Biochemist: What surface of the target, a cystatin-C-like protein from Schistocerca, does this helical minibinder cover?

Target: MKLVYFLAFLSLCISLNAHPVSEPTEVPPPGGLEDADVNDEAVKNAAAFAVGEIDKQQDSEYKLVLVEIISAQTQIVSGTMYYLELEIGESNCTKGIDVATTECIIQENSNNQICSVQVLEVQWVNILEASNINCVPKSESQKKKS

Starting binder: NSERSRREYERRILELHSMINRKIFRKLKEMREEIPDTPQTREGFEFAFAIVERLAELIEQGSAANIPMIMMLLMQLKGIVQQIQQ

Modelled complex:
């Protein structure tokens, strides 16, 4: 293997000591976990995939759609692990209809959910998978802090 | 408490690498069946599977000290797989 790959790995190891800005629990994520721009195309694509997988897991009569990417973090492993917090809700499309997602509009009085999900993408071996899906009603996501 | 929290994160990272390595192995087997069998691709897959095996050994040791080597091997594996797909 070429020396350039070895030197690149050494540089990554050095950056593992980057200063965290996290809470007093002093638990910084291991190297490579960074806040991501929710407007980034790769983040949007991962979120869209995650919503589709969440929709398969839930028994809604209507197709679930993305309302908002609340937050995103990425971690470089052998590809990218995305840690997403999403708002989703029921659309005007019946589940199982082969319709472009851009045509499905959030219902006026939908009971939206806040979901956490992890998406693993390893492009060089065509892996795209969602895991650790946890959804709660939006009303419950605003827990009291007392 | 910081030692316990750090060990928990390190364990989770090694578990992540274990899961990913198993998924990569499965995908490599699928790719070998789909890509034409030539002396070059055969040699490439042999090397790729050897790296997957070494990764599994390092991960099984359970030491976070192995994480830099795990990441280096993953970079080497990516390069081999990309070359096979040429």
């Amino acid at each position: 293997m070429k020396l350039v790959y070895f030197l690149a790995f050494l540089s990554l190891c050095i950056s593992l000591n980057a200063h965290p800005v996290s809470e007093p629990t002093e638990v910084p994520p291991p190297g490579g976990l960074e806040d991501a721009d929710v407007n980034d195309e790769a983040v949007k694509n991962a979120a869209a995939f995650a919503v589709g997988e969440i929709d398969k897991q839930q028994d809604s009569e209507y197709k679930l759609v993305l309302v908002e990417i609340i937050s995103a973090q990425t971690q470089i492993v052998s590809g990218t692990m995305y840690y997403l917090e999403l708002e989703i809700g029921e659309s005007n499309c019946t589940k199982g209809i082969d319709v472009a997602t851009t045509e499905c509009i959030i219902q006026e009085n939908s009971n939206n959910q806040i979901c956490s999900v992890q998406v693993l993408e390893v492009q060089w071996v065509n892996i795209l998978e969602a895991s650790n899906i946890n959804c709660v009603p939006k009303s419950e996501s605003q827990k009291k802090k007392s | 408490n910081s030692e316990r929290s750090r060990r928990e994160y390190e364990r989770r990272i090694l578990e992540l690498h274990s899961m990913i390595n198993r998924k990569i192995f499965r995908k490599l087997k699928e790719m070998r069946e789909e890509i034409p069998d030539t002396p070059q691709t055969r040699e490439g897959f042999e090397f790729a599977f050897a790296i997957v095996e070494r990764l599994a050994e390092l991960i099984e040791q359970g030491s976070a000290a192995n994480i830099p080597m795990i990441m280096m091997l993953l970079m080497q594996l990516k390069g081999i797989v990309q070359q096979i797909q040429q």

Structural biologist: It covers a largely hydrophobic patch of strands and loops, including the target's prolines near P30, the segment around V77 and the loop bearing W124. All structures and binding outcomes here are computed predictions, not measurements.

Biochemist: Call the best design so far the template. After L77→Y, does the binder hold the target more or less avidly?

Structural biologist: Far less avidly, the prediction says. The binder's L77, in helix 3, rests against the target's W124. The variant cannot be placed reliably, but I infer that tyrosine is too bulky beside that indole ring.

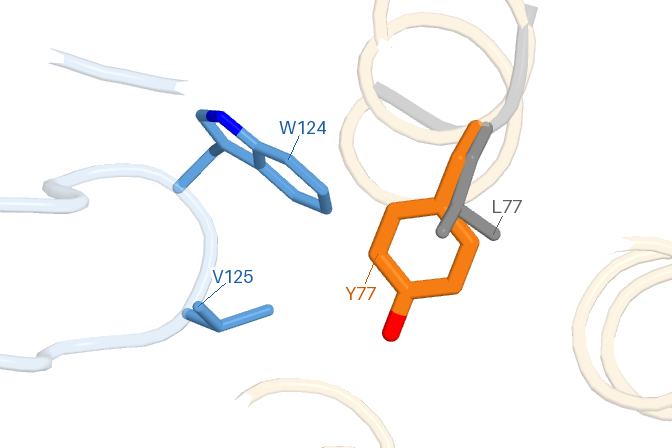
L77→Y near the target's W124 and V125, with the old side chain gray, the new one orange and target residues blue. Only one of the repeated predictions is pictured each time, with dashes for its possible hydrogen bonds; the text follows the consensus of the predictions, so the two can differ.

Biochemist: Imagine the template with only M75→I+V81→W changed. How does its affinity compare?

Structural biologist: Predicted affinity is much lower. In helix 3, M75 meets the target's F9, and V81 meets its W124. No dependable arrangement emerges for the variant. A second tryptophan might crowd W124, but neither mutation is tested alone.

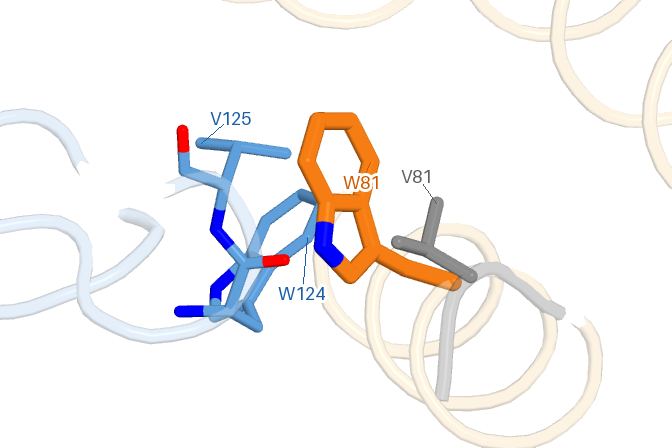
V81→W beside the target's W124 and V125.

Biochemist: Is the K27→T variant a stronger binder?

Structural biologist: No, it is predicted to be much weaker. K27, in helix 1, lies against the target's V125 and I127. Lysine's long hydrocarbon stem can cover such residues, and threonine may lack the reach, though its own contacts are uncertain.

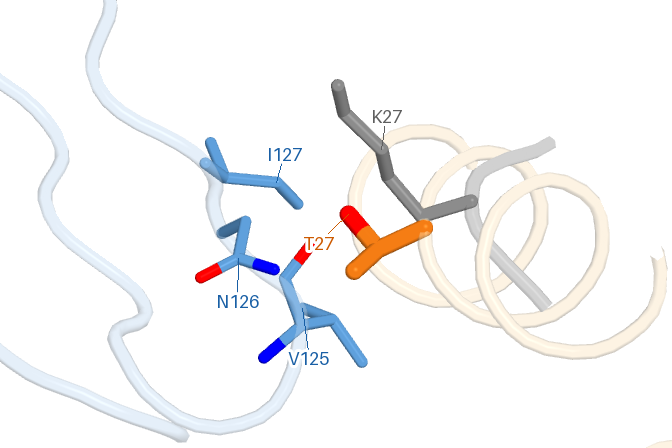
K27→T with the target's V125, N126 and I127.

Biochemist: Does L77→F lose or gain affinity relative to the template?

Structural biologist: It loses predicted affinity. Leucine's contact with the target's W124 gives way to an uncertain binding geometry. Both aromatic replacements fare worse, so the trouble probably goes beyond tyrosine's hydroxyl to the ring's size or shape.

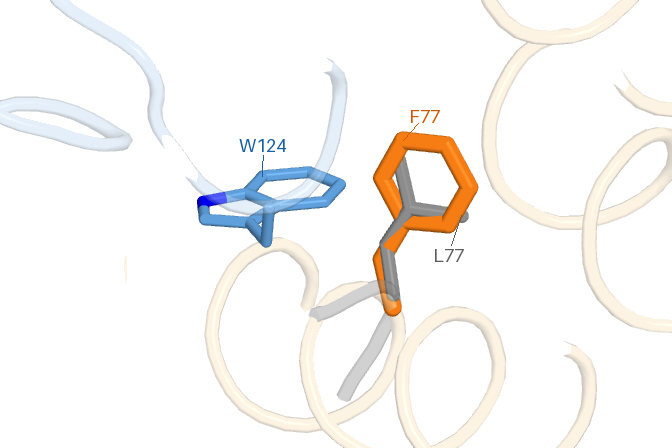
L77→F next to the target's W124.

Biochemist: Is K78→Y deleterious to binding?

Structural biologist: Yes, severely so in the prediction. K78 is another helix 3 residue leaning on the target's W124. A rigid ring may fit poorly there, but the modelled complex is too uncertain to show why.

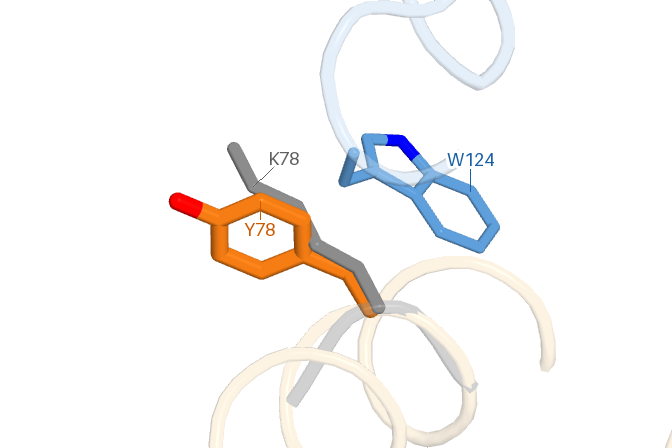
K78→Y alongside the target's W124.

Biochemist: After K27→Y, is binding more or less avid?

Structural biologist: Far less avid, as modelled. Lysine's packing against the target's V125 and I127 has no trustworthy counterpart in the variant. With both a small and a large replacement faring badly, I suspect the site favors lysine's flexible length or its charge.

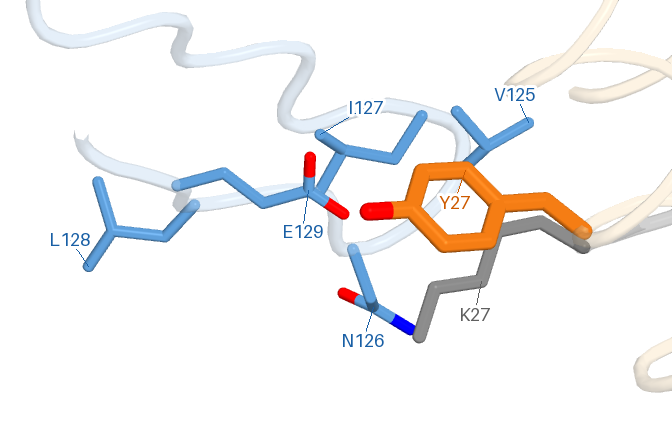
K27→Y along the target's stretch from V125 to E129.

Biochemist: Suppose the only difference is S5→Y. How does affinity compare?

Structural biologist: Computed affinity is roughly unchanged. Neither residue, early in helix 1, keeps a steady hold on the target. The binder shifts, its I67 gaining the target's P30 while its Y9 loses P28. The starting design remains the template.

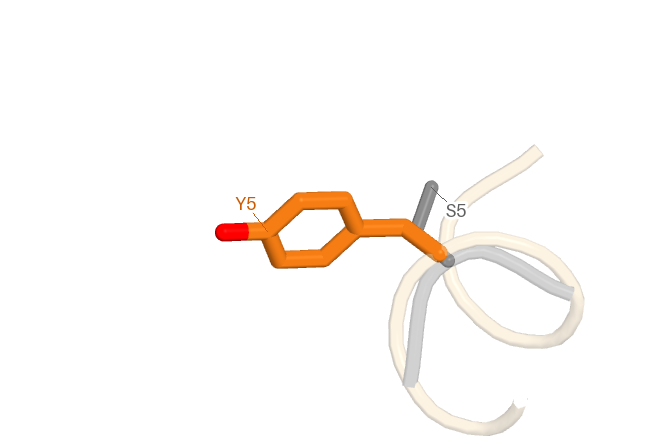
S5→Y, with no target residue close enough to be drawn.

Biochemist: Is the Y9→E variant a stronger binder?

Structural biologist: Yes, it is predicted to be stronger, and it becomes the template. In helix 1, Y9 lies across the target's P28, P29 and P30, whereas glutamate only grazes its G32 and L33. Giving up that packing does not obviously explain a gain.

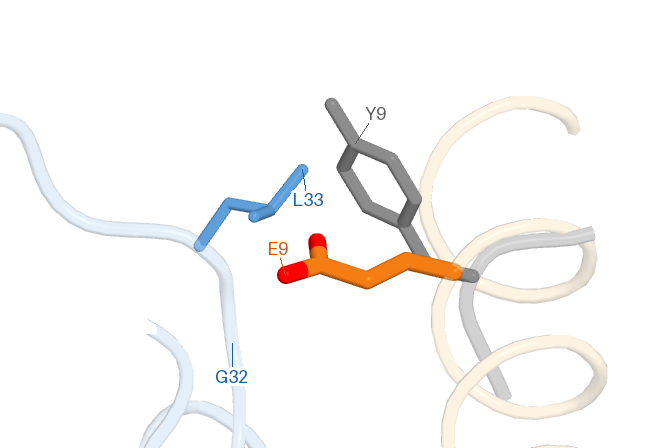
Y9→E near the target's G32 and L33.

Biochemist: Does adding F47→M lose or gain affinity?

Structural biologist: It gains predicted affinity and is carried forward. Neither side chain at this helix 2 position has a lasting target contact, but the binder's M71 now meets the target's P30. The effect may be indirect, with flexible methionine letting the helices settle differently.

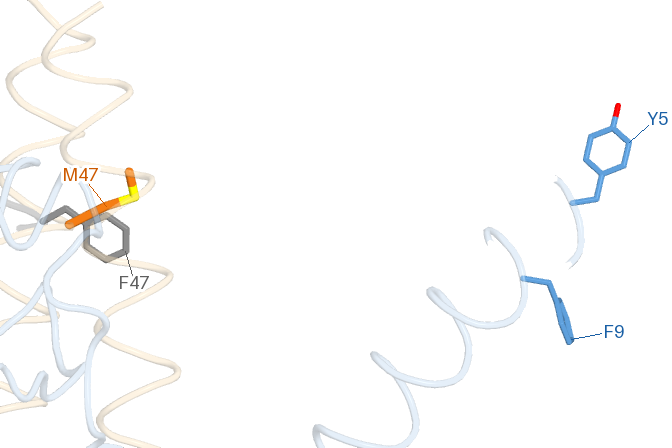
F47→M with the target's Y5 and F9.

Biochemist: Is I67→T+K78→F deleterious?

Structural biologist: Yes, the computed loss is large. In helix 3, threonine gives up I67's packing against the target's P29 and P30, while phenylalanine still meets W124 as lysine does. The binder moves, and its K27 picks up the target's V125 and N126. Lost proline contacts or another aromatic at position 78 could be responsible.

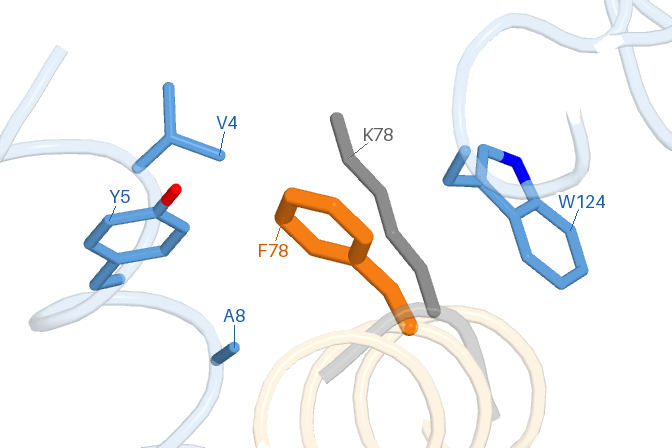
K78→F with the target's W124, V4, Y5 and A8.

Biochemist: After E9→L, does it bind more or less avidly?

Structural biologist: Less avidly, by prediction. Glutamate's light touch on the target's G32 and L33 disappears, leucine finds no stable partner, and the binder shifts. Hydrophobicity alone does not seem to help here.

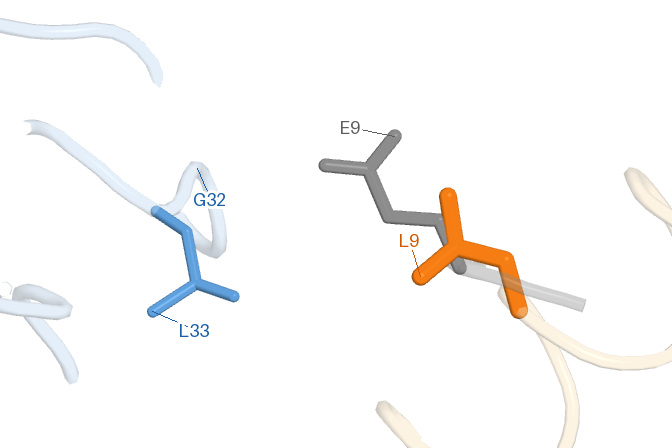
E9→L near the target's G32 and L33.

Biochemist: Picture the template with E9→D+E10→D. How does its affinity compare?

Structural biologist: It is expected to be lower. As the binder repositions, D9 brushes the target's P30 instead of G32 and L33, and D10 lacks E10's contact with P29. The binder's L16 also leaves the target's Q75. Both helix 1 mutations preserve charge, so shorter reach or aspartate's poorer fit in helices may matter.

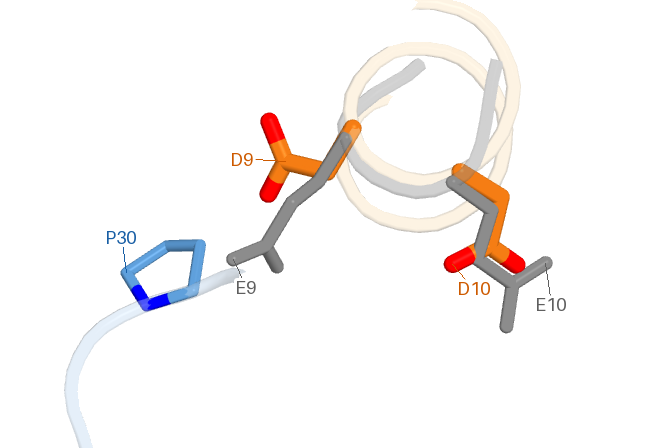
E9→D+E10→D beside the target's P30.

Biochemist: Is the I20→V+L55→R variant a stronger binder?

Structural biologist: Yes, far stronger in the prediction, and both mutations enter the template. In helix 1, valine keeps isoleucine's contacts with the target's V77 and L120 and adds S78. In helix 2, L55 has no steady target partner, but arginine hydrogen-bonds to S78.

The binder resettles so that its H17 packs against that same serine and hydrogen-bonds to its backbone and side chain. Meanwhile, the binder's L16, I24 and M71 lose the target's Q75, V125 and P30, respectively. The new hydrogen bonds plausibly outweigh those losses, though neither mutation can take the credit alone.

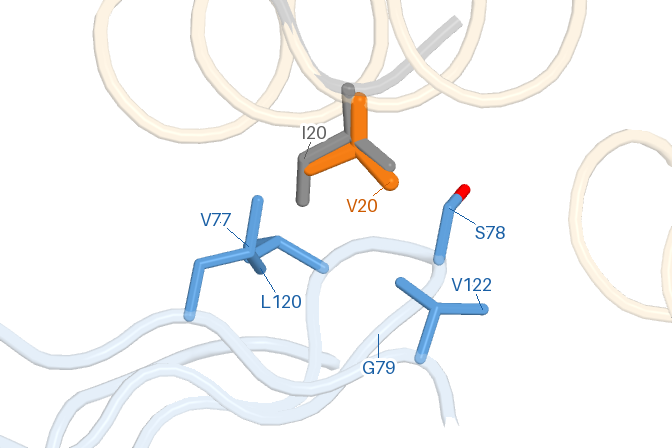
I20→V among the target's V77, S78, G79, L120 and V122.

Biochemist: Does I13→V lose or gain affinity against this template?

Structural biologist: Neither, as computed, so I13 stays. This helix 1 isoleucine sits against the target's G31. With the binder shifted, the smaller valine only skims the target's G31, Q75 and V77, suggesting that snug packing here is dispensable.

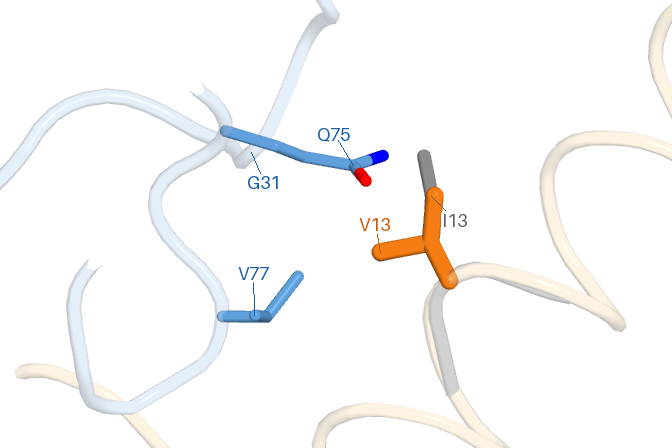
I13→V near the target's G31, Q75 and V77.

Biochemist: Is M19→Y+M71→S deleterious?

Structural biologist: No, it is predicted to be neutral, and the template stands. In helix 1, M19 grazes the target's M81 and L120, while tyrosine grazes L120 and E129. In helix 3, serine drops M71's faint contacts with the target's I76 and S78. The binder's L16 regains the target's Q75. Both mutated positions look peripheral.

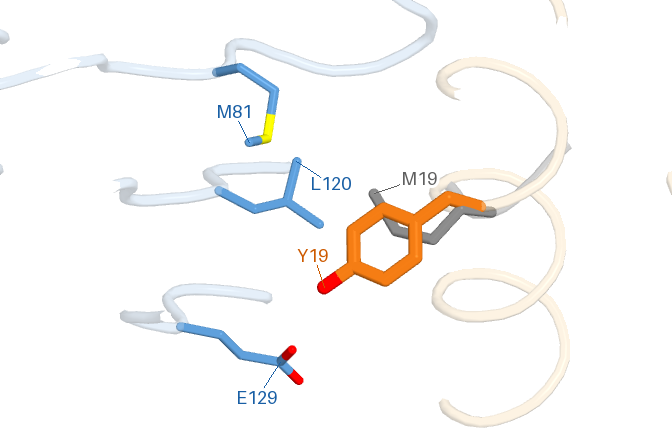
M19→Y with the target's M81, L120 and E129.

Biochemist: After M19→K, is binding more or less avid?

Structural biologist: Apparently neither; modelled binding is about the same, and M19 stays. Lysine loses the slight contacts with the target's M81 and L120, which fits a position that contributes little.

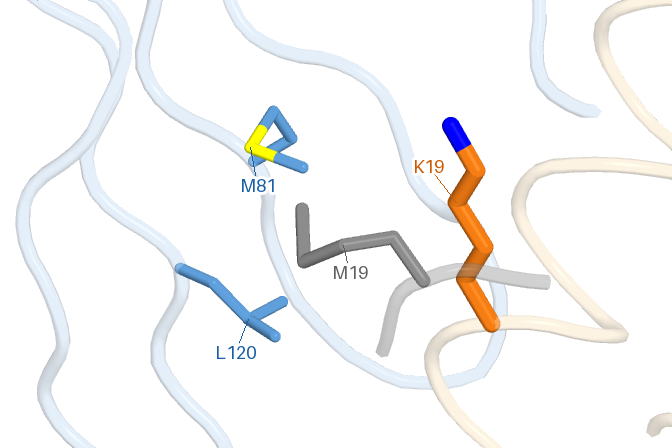
M19→K near the target's M81 and L120.

Biochemist: Imagine a version differing only by H17→Y+K78→L. How does its affinity compare?

Structural biologist: Predicted affinity is lower. In helix 1, tyrosine still lies against the target's V77 and S78 but lacks histidine's hydrogen bonds, and the binder's V20 loses V77. Leucine keeps lysine's contact with the target's W124. I suspect the missing hydrogen bonds, although the pair leaves that open.

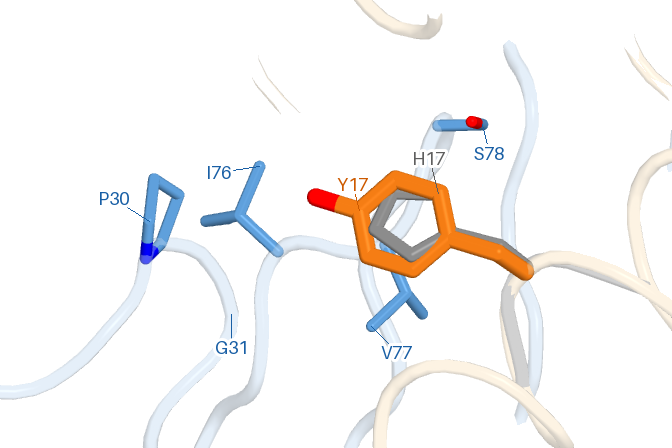
H17→Y with the target's P30, G31, I76, V77 and S78.

Biochemist: Is the H17→L variant a stronger binder?

Structural biologist: No, it is modelled as weaker. Leucine meets the target's P30 and V77, but its side chain cannot hydrogen-bond to S78. The binder shifts: its M71 gains the target's P30, while its I13 and I24 lose the target's G31 and V122. This single mutation supports the idea that histidine's polar contacts matter.

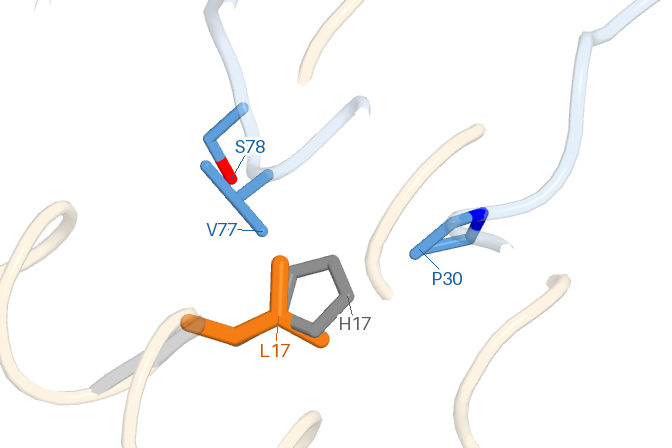
H17→L beside the target's P30, V77 and S78.

Biochemist: Is K78→A deleterious to binding?

Structural biologist: No, it is neutral in the prediction, and the template keeps K78. Alanine still touches the target's W124, so lysine's charge and length appear unnecessary here. The earlier loss with tyrosine more likely reflects its bulk.

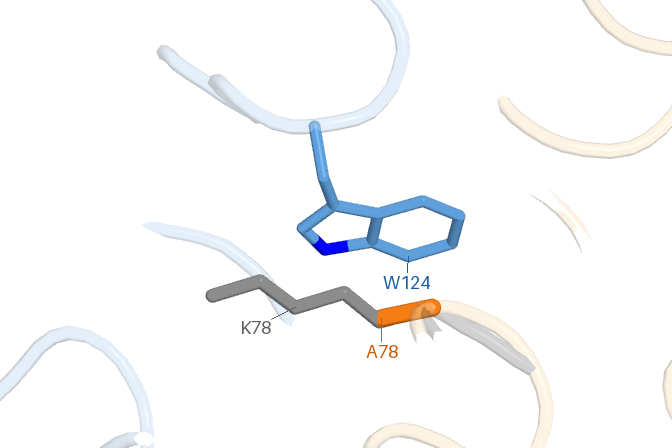
K78→A next to the target's W124.

Biochemist: Which design comes out best overall?

Structural biologist: The one carrying Y9→E+I20→V+F47→M+L55→R. It is predicted to bind far better than the start, with a confidently modelled interface.

Its sequence is: NSERSRREEERRILELHSMVNRKIFRKLKEMREEIPDTPQTREGFEMAFAIVERRAELIEQGSAANIPMIMMLLMQLKGIVQQIQQ

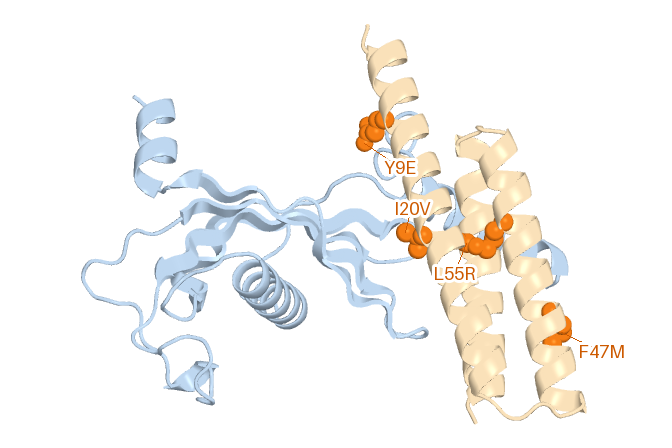
The whole final complex, with the target pale blue, the binder pale orange and side chains that differ from the start as orange spheres.

Biochemist: What does this target want from a binder?

Structural biologist: The predictions favor hydrogen-bonding partners for the target's S78, supplied by the binder's H17 and R55, surrounded by aliphatic packing. The binder's L16 and V20 cover the target's V77, its I67 meets P30, and its I24, L74, L77 and V81 gather around W124. Lysines suit the neighboring surface, where the binder's K23 forms a salt bridge with the target's E129 and its K27 lies along V125 to I127. Several of these positions are never varied alone, so their roles rest mainly on modelled contacts.

The predictions also favor glutamate at binder position 9 and methionine at 47, for less evident reasons, and tolerate valine at 13, lysine at 19 and alanine at 78. They argue against aromatic side chains around the target's W124, against threonine or tyrosine in place of the binder's K27, and against giving up its H17 hydrogen bonds.